Redesigning a minibinder against a Flavobacteriales acyltransferase

The target is an acyltransferase from Flavobacteriales: MKTVLKALLGDLLYFLTKLVGYLYWNYKGVRITFSCQVAMKAKIAKGCVFTGNSIITEYAEIGAYTYGHNVNINNATLGSYCSLGPDVKIGLDEHPLDKESTHPHFYQKITQNRSIIQDHVWIGTNSVILCGVKIFEHSVIAAGAVVKHDVETRTIVGGVPAQFLKRI

The starting binder: SERERRRYERAIRVLRELAEEAKDPEMRRMLLERAEILEILGPDSDAAKEMFSHVDSMDVEEVKRHLREDNKQVVLMYLMNGAPQ

Predicted structure:
């Protein structure tokens, strides 16, 4: 059965690709679970931990000892010792509301749209960090927030859109 | 509830005890900040409840051992899940 063989071969190739990525990152001192999809071209420093179905694209840069579960990190630079709650999304591709086309070249080439998260930032579960946002060190994003504006150092923000709640 | 308040207060104390064991100053800072944030959030916050639940379920003496050995990655797993993964 040629159709069954092609399907089996495709599944084998996918499995081998995931195995290679899993071995690569764990060898580099970045602990990921097999279910993660972490691009080998991403720049991830030692000691990071990503579990669940986390997705980290080749555009991501992540400092040491940052961790997350079920996170999705794209066009973003994260510092060290960041805490990412479950289901956090950072720097994902955005589509203009007044256009019908998703054109990857627009978003993949715009460096001004990078999200920048500094060291020791805590991002609560289910939060979304939009492209182009800078989150300064030691700040906290409350769970369920949508962050579209820069967040000052040592502040807690929350809500949709996220607004100042408290200074630490 | 009184039970939840006691767990909340214990979690803050445990995080400070863990910070005292940390060899790395950045890890120590993270643990102390976590305790401070829990105090600011209060016992009734959903985020606070999630965090003190993880701390309450962890083997604190084992985490202290990993901190003394500077096994930071393992400590992060405890903070994330309440247990090593």
């Amino acid at each position: 059965m040629k159709t069954v063989l092609k399907a089996l071969l495709g599944d084998l190739l996918y499995f081998l690709t995931k195995l290679v990525g899993y071995l690569y990152w764990n060898y580099k001192g970045v602990r990921i679970t097999f279910s993660c999809q972490v691009a080998m071209k991403a720049k991830i420093a030692k000691g990071c931990v990503f579990t669940g179905n986390s997705i980290i694209t080749e555009y991501a840069e992540i400092g040491a000892y940052t961790y997350g579960h079920n996170v999705n990190i794209n066009n973003a630079t994260l510092g060290s010792y960041c805490s990412l709650g479950p289901d956090v999304k950072i720097g994902l591709d955005e589509h203009p509301l007044d256009k019908e086309s998703t054109h990857p070249h627009f978003y993949q080439k715009i460096t001004q749209n990078r999200s920048i998260i500094q060291d020791h930032v805590w991002i609560g579960t289910n939060s979304v960090i939009l492209c182009g946002v800078k989150i300064f060190e030691h700040s906290v994003i409350a769970a369920g927030a949508v962050v579209k504006h820069d967040v000052e150092t040592r502040t807690i923000v929350g809500g949709v859109p996220a607004q100042f709640l408290k200074r630490i | 509830s009184e039970r939840e308040r006691r767990r909340y207060e214990r979690a803050i104390r445990v995080l400070r005890e863990l910070a005292e064991e940390a060899k790395d100053p950045e890890m120590r800072r993270m643990l102390l900040e976590r305790a401070e944030i829990l105090e600011i959030l209060g016992p009734d916050s959903d985020a606070a409840k999630e965090m003190f639940s993880h701390v309450d379920s962890m083997d604190v003496e084992e985490v202290k051992r990993h901190l003394r050995e500077d096994n930071k990655q393992v400590v992060l797993m405890y903070l994330m899940n309440g247990a090593p993964q």

All structures and effects on binding described here are a model's predictions, and none has been measured.

1. E26Y and Q73L together reduce predicted binding sharply. In the starting design, E26 on helix 2 lies against the target's Y81 and hydrogen-bonds to its H120. Q73, on helix 5, rests on the target's G47 and V49 and hydrogen-bonds to the backbone of G29 and C48. The model cannot place the variant reliably, so there are no new contacts to read. Leucine has no polar group to offer a backbone, which is a plausible cause, though the bulky tyrosine may share the blame.

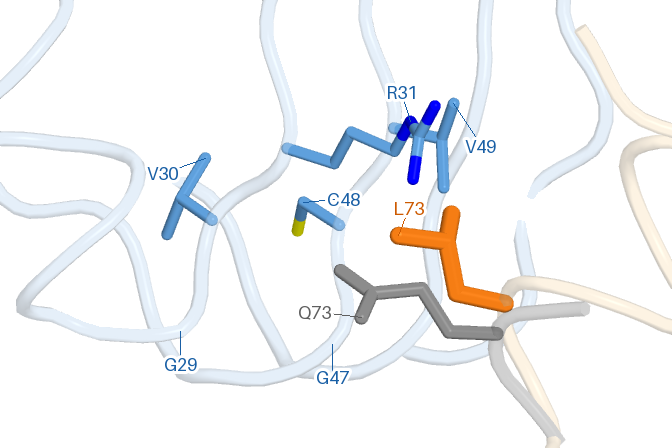
Q73L overlaid on the earlier design's pose near the target's G29, C48 and V49, with the old side chain gray, the new one orange and target residues blue. In every panel, a dashed line is a polar contact in that particular model; the description keeps to bonds found in a majority of the models.

2. With E26H, I40E, K72L and Q73I, the binder is far less likely to bind, by the model. No dependable complex emerges. Besides altering E26 and removing the Q73 amide again, this variant puts a charge where I40 meets the target's K166 and I168, and shortens the side chain that lies along the target's Y65, K72. Any of the four could be responsible.

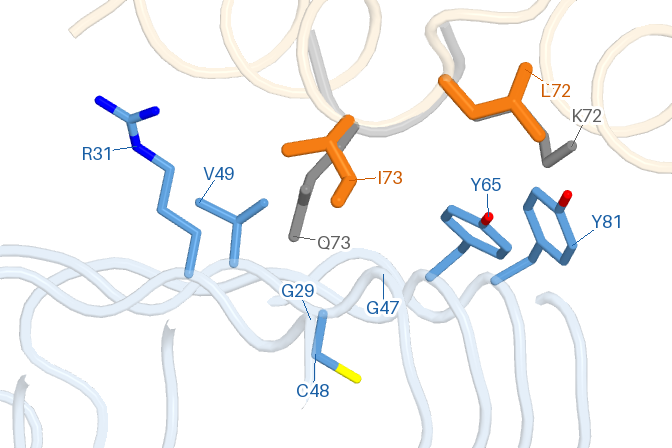
Q73I and K72L superimposed on the earlier pose, with the target's G29, C48, V49 and Y65.

3. Q73Y with M77A causes a large drop in predicted binding. The binder's M77 sits a turn beyond Q73, against the target's R31 and V49, and alanine is probably too short to reach them. Tyrosine can hydrogen-bond, but its ring is unlikely to fit where the slender glutamine meets the backbone. The pose is too uncertain to check either idea.

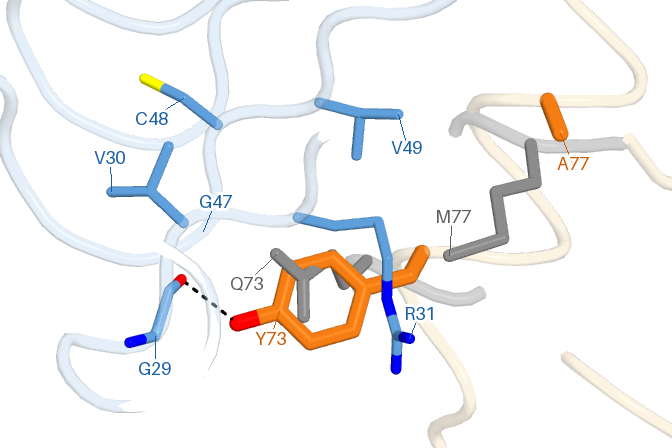
Q73Y and M77A beside the target's G29, R31, C48 and V49.

4. I37E and M77F leave predicted binding greatly reduced. I37, on helix 2, covers the target's W122 and V140, a nonpolar surface where a carboxylate would shed water and get little in return. Phenylalanine keeps position 77 hydrophobic but is wider and stiffer than methionine. The model settles on no clear arrangement, and the two effects cannot be separated.

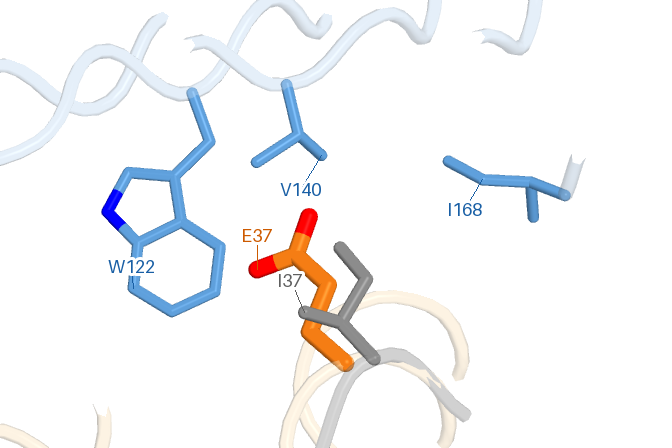
I37E laid onto the earlier pose, next to the target's W122, V140 and I168.

5. The model rates D24R with E33L much less likely to bind. Both mutations remove an acid: the binder's loop residue D24 hydrogen-bonds to the target's Y81, while E33 on helix 2 hydrogen-bonds to the target's H138 and forms a salt bridge with R154. Leucine can do neither, and arginine reverses the charge at 24. Losing these polar contacts may be why the variant finds no convincing position.

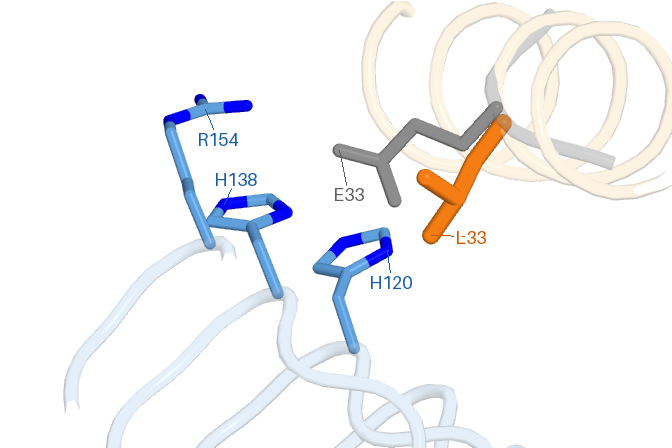
E33L on the earlier design's pose, with the target's H120, H138 and R154.

6. Predicted binding falls steeply with E26L and Q73L. This repeats variant 1 with a smaller, wholly nonpolar residue at 26, and again the docking is unreliable. The tyrosine's bulk is therefore not needed for the loss. What the two variants share is leucine at 73 and the removal of the acid at 26.

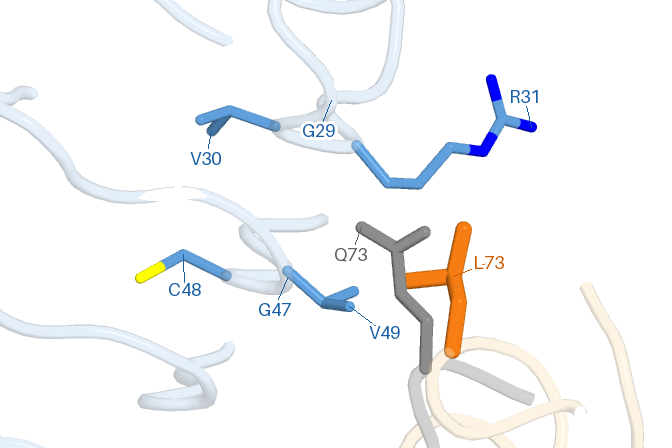
Q73L among the target's G29, G47, C48 and V49.

7. E50D and L76S make binding far less likely, by the model. E50, on helix 3, only grazes the target's P86, whereas L76 on helix 5 lies against the rings of the target's Y65 and Y67. There is no trustworthy pose, but the serine is the stronger suspect, since it replaces a substantial hydrophobic contact with a small polar group.

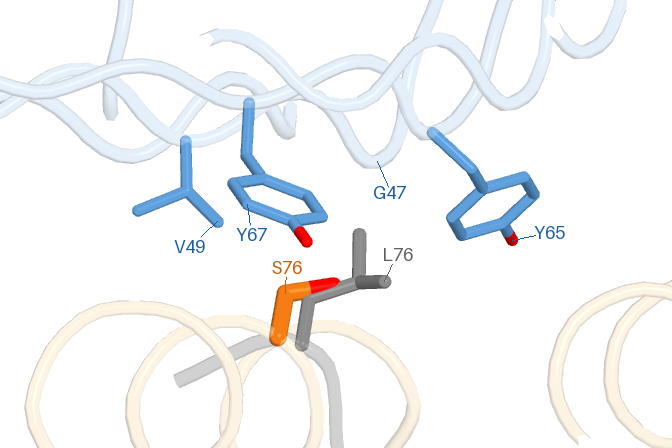
L76S near the target's V49, Y65 and Y67.

8. R29E and E50T improve predicted binding. The binder's R29 lay against the target's H120 and H138; the glutamate only brushes those histidines and R154, and T50 makes no lasting contact. Elsewhere, the binder's L41 now meets the target's I156, and its Q85 meets the target's T51. Swapping a positive charge for a negative one near R154 may help, but the local contacts do not really explain the gain. This becomes the best design so far, and both mutations are carried forward.

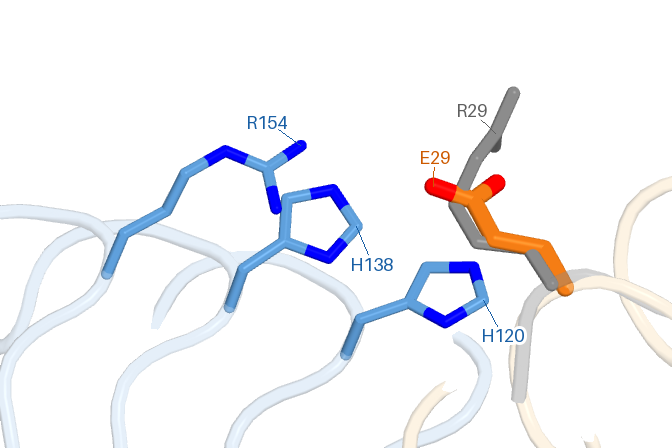
R29E with the target's H120, H138 and R154.

9. Adding D24V and E26D reduces predicted binding. The complex stays interpretable: D26 still lies against the target's Y81, as E26 did, but V24 gives up the hydrogen bond to that tyrosine and has no steady partner. That missing bond is the simplest explanation, although the shorter reach of aspartate at 26 could also count. Neither mutation is kept.

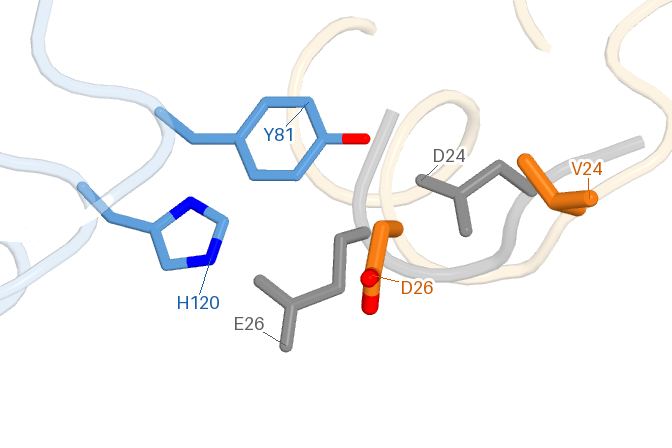
E26D and D24V beside the target's Y81 and H120.

10. E36W with I37F reduces predicted binding severely. In the best design so far, E36 scarcely reaches the target's I168, while I37 fits against W122, V140 and I168. Both replacements offer more hydrophobic surface, yet the model can no longer seat the binder with confidence. Two adjacent aromatic rings may be more than this part of the interface can accommodate.

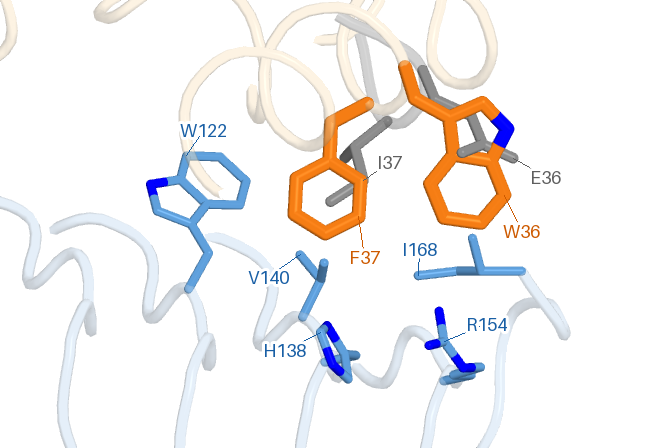
I37F and E36W with the target's W122, V140 and I168.

11. With A47T and H54N, the design is more likely to bind, by the model. The binder's A47, in a loop, touched the target's W122. Threonine instead lies against the target's A142 and hydrogen-bonds to the backbone of A143, a good use of a side chain bearing both a methyl and a hydroxyl. Position 54 has no steady target contact before or after, so T47 is the likelier contributor, though it is not tested alone. The gain comes despite losing the salt bridge from the binder's E33 to R154, the hydrogen bond from its R34 to Y67 and the contact of its I37 with I168. Both mutations join the best design so far.

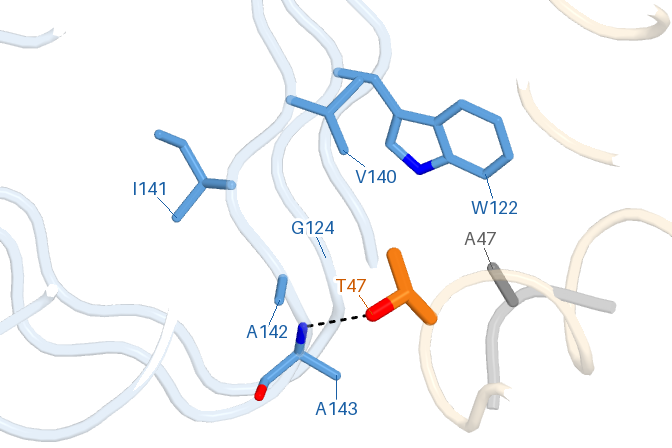
A47T near the target's W122, A142 and A143.

12. A large loss of predicted binding follows E26I and L76V. The binder's E26 lies on the target's Y81, and L76 spans the target's V49, Y65 and Y67. Valine is still hydrophobic but, like the serine in variant 7, may be too short for this patch. Both new residues are also beta-branched, which helices tend to disfavor. The variant's placement is too doubtful to say more.

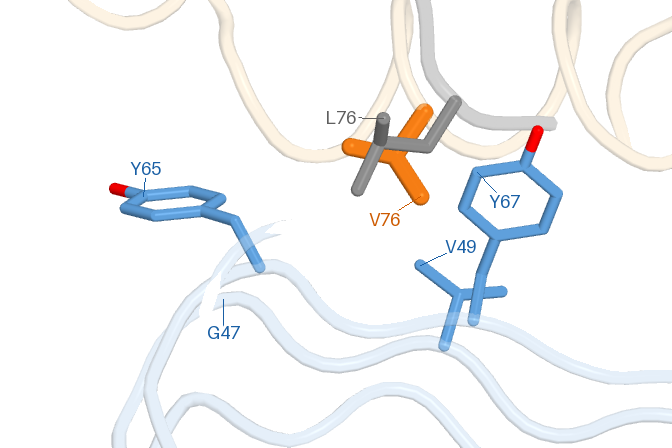
L76V overlaid on the earlier pose, facing the target's V49, Y65 and Y67.

13. Predicted binding is improved by M30L, R34H, T50E and M51H. On helix 2, L30 keeps methionine's contact with the target's Y81 and adds H120. H34 does what arginine did, hydrogen-bonding to the target's S83 and lying against W122, with a shorter and less flexible side chain. On helix 3, the restored E50 rests on the target's P86, and H51 takes over methionine's contact with W122. The picture suggests a snugger fit around the target's aromatic rings, but no single mutation can take the credit. All four are carried forward in the best design so far.

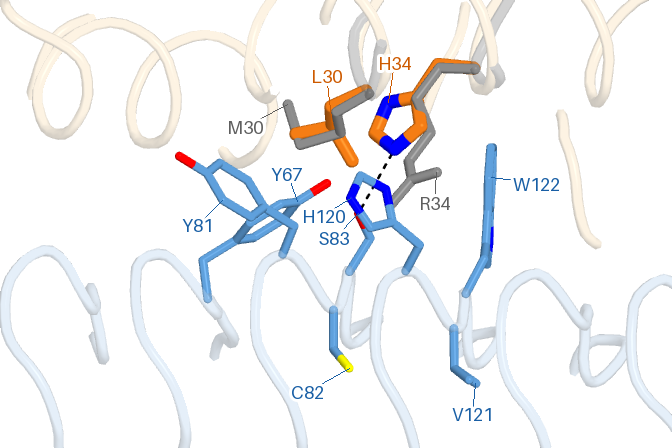
R34H and M30L with the target's Y81, S83, H120 and W122.

14. E26I and E29Y make the design much less likely to bind, by the model. Both binder glutamates contact the target's H120 at this stage, E26 through a hydrogen bond while also lying against Y81. Isoleucine cannot make that bond, and tyrosine may crowd the histidine. No reliable complex is predicted, as in every variant so far that takes the acid away from position 26.

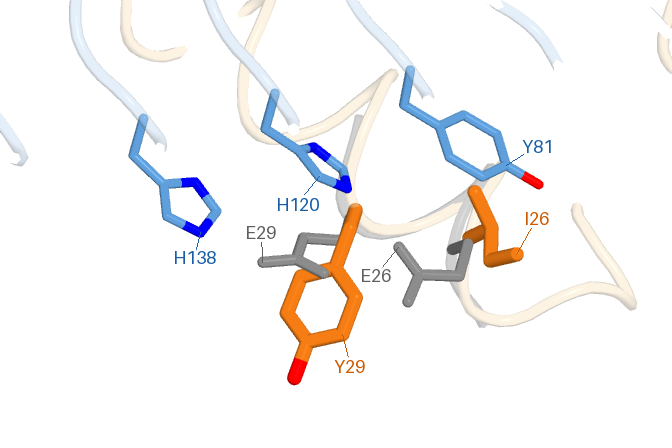
E29Y and E26I superimposed on the earlier pose, with the target's Y81, H120 and H138.

15. For E33M with L38E, predicted binding is reduced. The binder's E33 hydrogen-bonded to the target's H120 and H138; methionine touches both rings but bonds to neither. Position 38 only skims the target's W122, whether leucine or glutamate. The binder's E29 picks up a hydrogen bond to H138 and its I37 regains I168, but its L30 loses H120 and the backbone of its I40 loses a hydrogen bond to K166. The histidines seem to prefer a polar partner at 33, though E38 might also unsettle the binder's own core. The mutations are dropped.

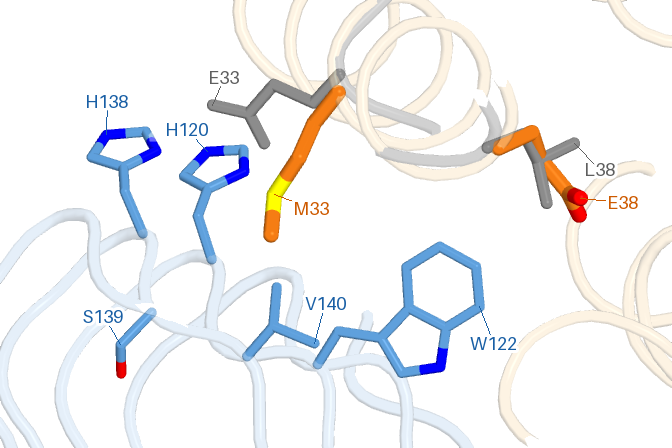
E33M and L38E near the target's H120, W122 and H138.

16. I37W and Q73T bring a steep decline in predicted binding. The model gives no credible pose. Tryptophan is probably too large for the space I37 occupies against the target's W122 and V140, echoing the phenylalanine in variant 10. Threonine is polar but is likely too short to reproduce the bonds from Q73 to the backbone of the target's G29 and C48.

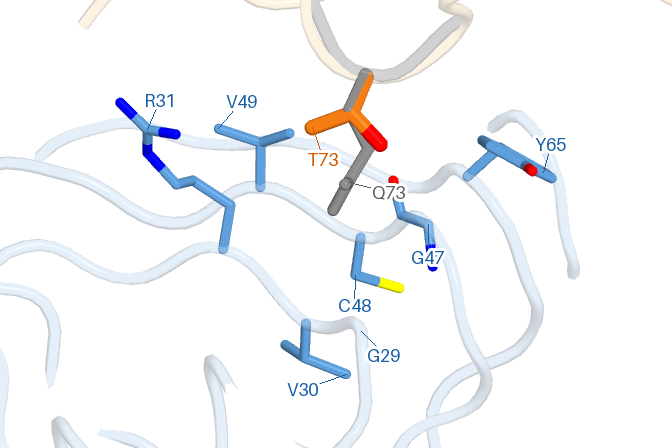
Q73T laid onto the earlier pose, beside the target's G29, C48 and V49.

17. The combination of E26M, E29S, L38M and M77D is far less likely to bind, by the model. It removes two acids next to the target's H120 and puts a short, charged side chain where M77 lay against the target's R31 and V49. Aspartate might in principle pair with that arginine, but it suits the valine poorly. L38M affects only a marginal contact. With the pose unresolved, the cause remains open.

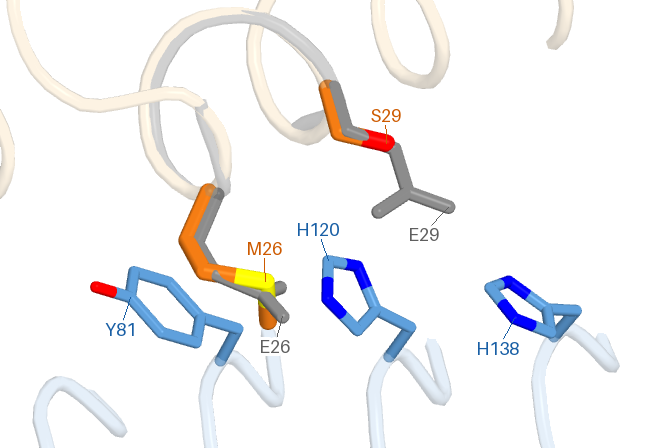
E26M and E29S on the earlier design's pose, with the target's Y81, H120 and H138.

The best design overall is variant 13, which carries R29E, M30L, R34H, A47T, M51H and H54N relative to the start. Its predicted binding is greatly improved over the starting design, and the model is confident of its interface.

Its sequence is: SERERRRYERAIRVLRELAEEAKDPEMRELLLEHAEILEILGPDSDTAKEHFSNVDSMDVEEVKRHLREDNKQVVLMYLMNGAPQ

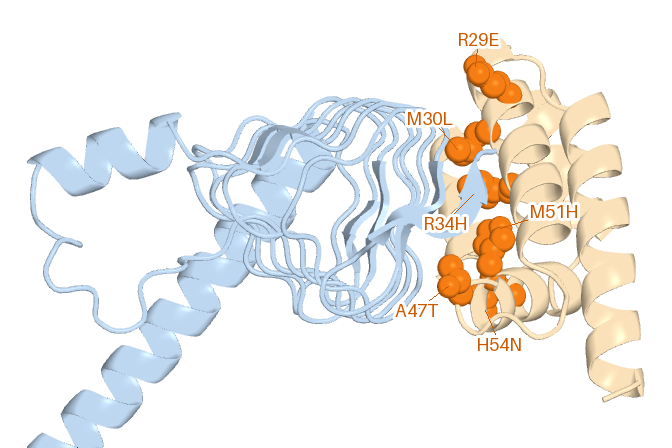
The final complex, with the target pale blue, the binder pale orange and side chains that differ from the start as orange spheres.

The predictions favor a binder that covers the target's exposed rings closely and supplies hydrogen bonds around them. Toward the target's Y81, H120 and H138, that means acids at binder positions 24, 26, 29 and 33, with leucine at 30 among them. Around the target's W122, it means moderately sized side chains: isoleucine at 37, histidine at 51, and a residue at 34 that also bonds to S83, such as histidine. At binder position 47, a small hydroxyl-bearing residue can reach the backbone of the target's A143. The binder's I40, E50 and K72 add contacts with the target's I168, P86 and Y65, respectively.

On helix 5, the predictions favor glutamine at 73 to bond with the target's backbone at G29 and C48. They also favor leucine at 76 and methionine at 77, which join the untested M80 over the target's V49 and the neighboring R31, Y65 and Y67. The changes to avoid are replacing Q73, removing the acids at 24, 26 or 33, putting a charge or an aromatic ring at 37, shortening 76, and trading M77 for something small, charged or rigid. Every variant changes several residues at once, so these preferences are inferred from recurring patterns and modelled contacts.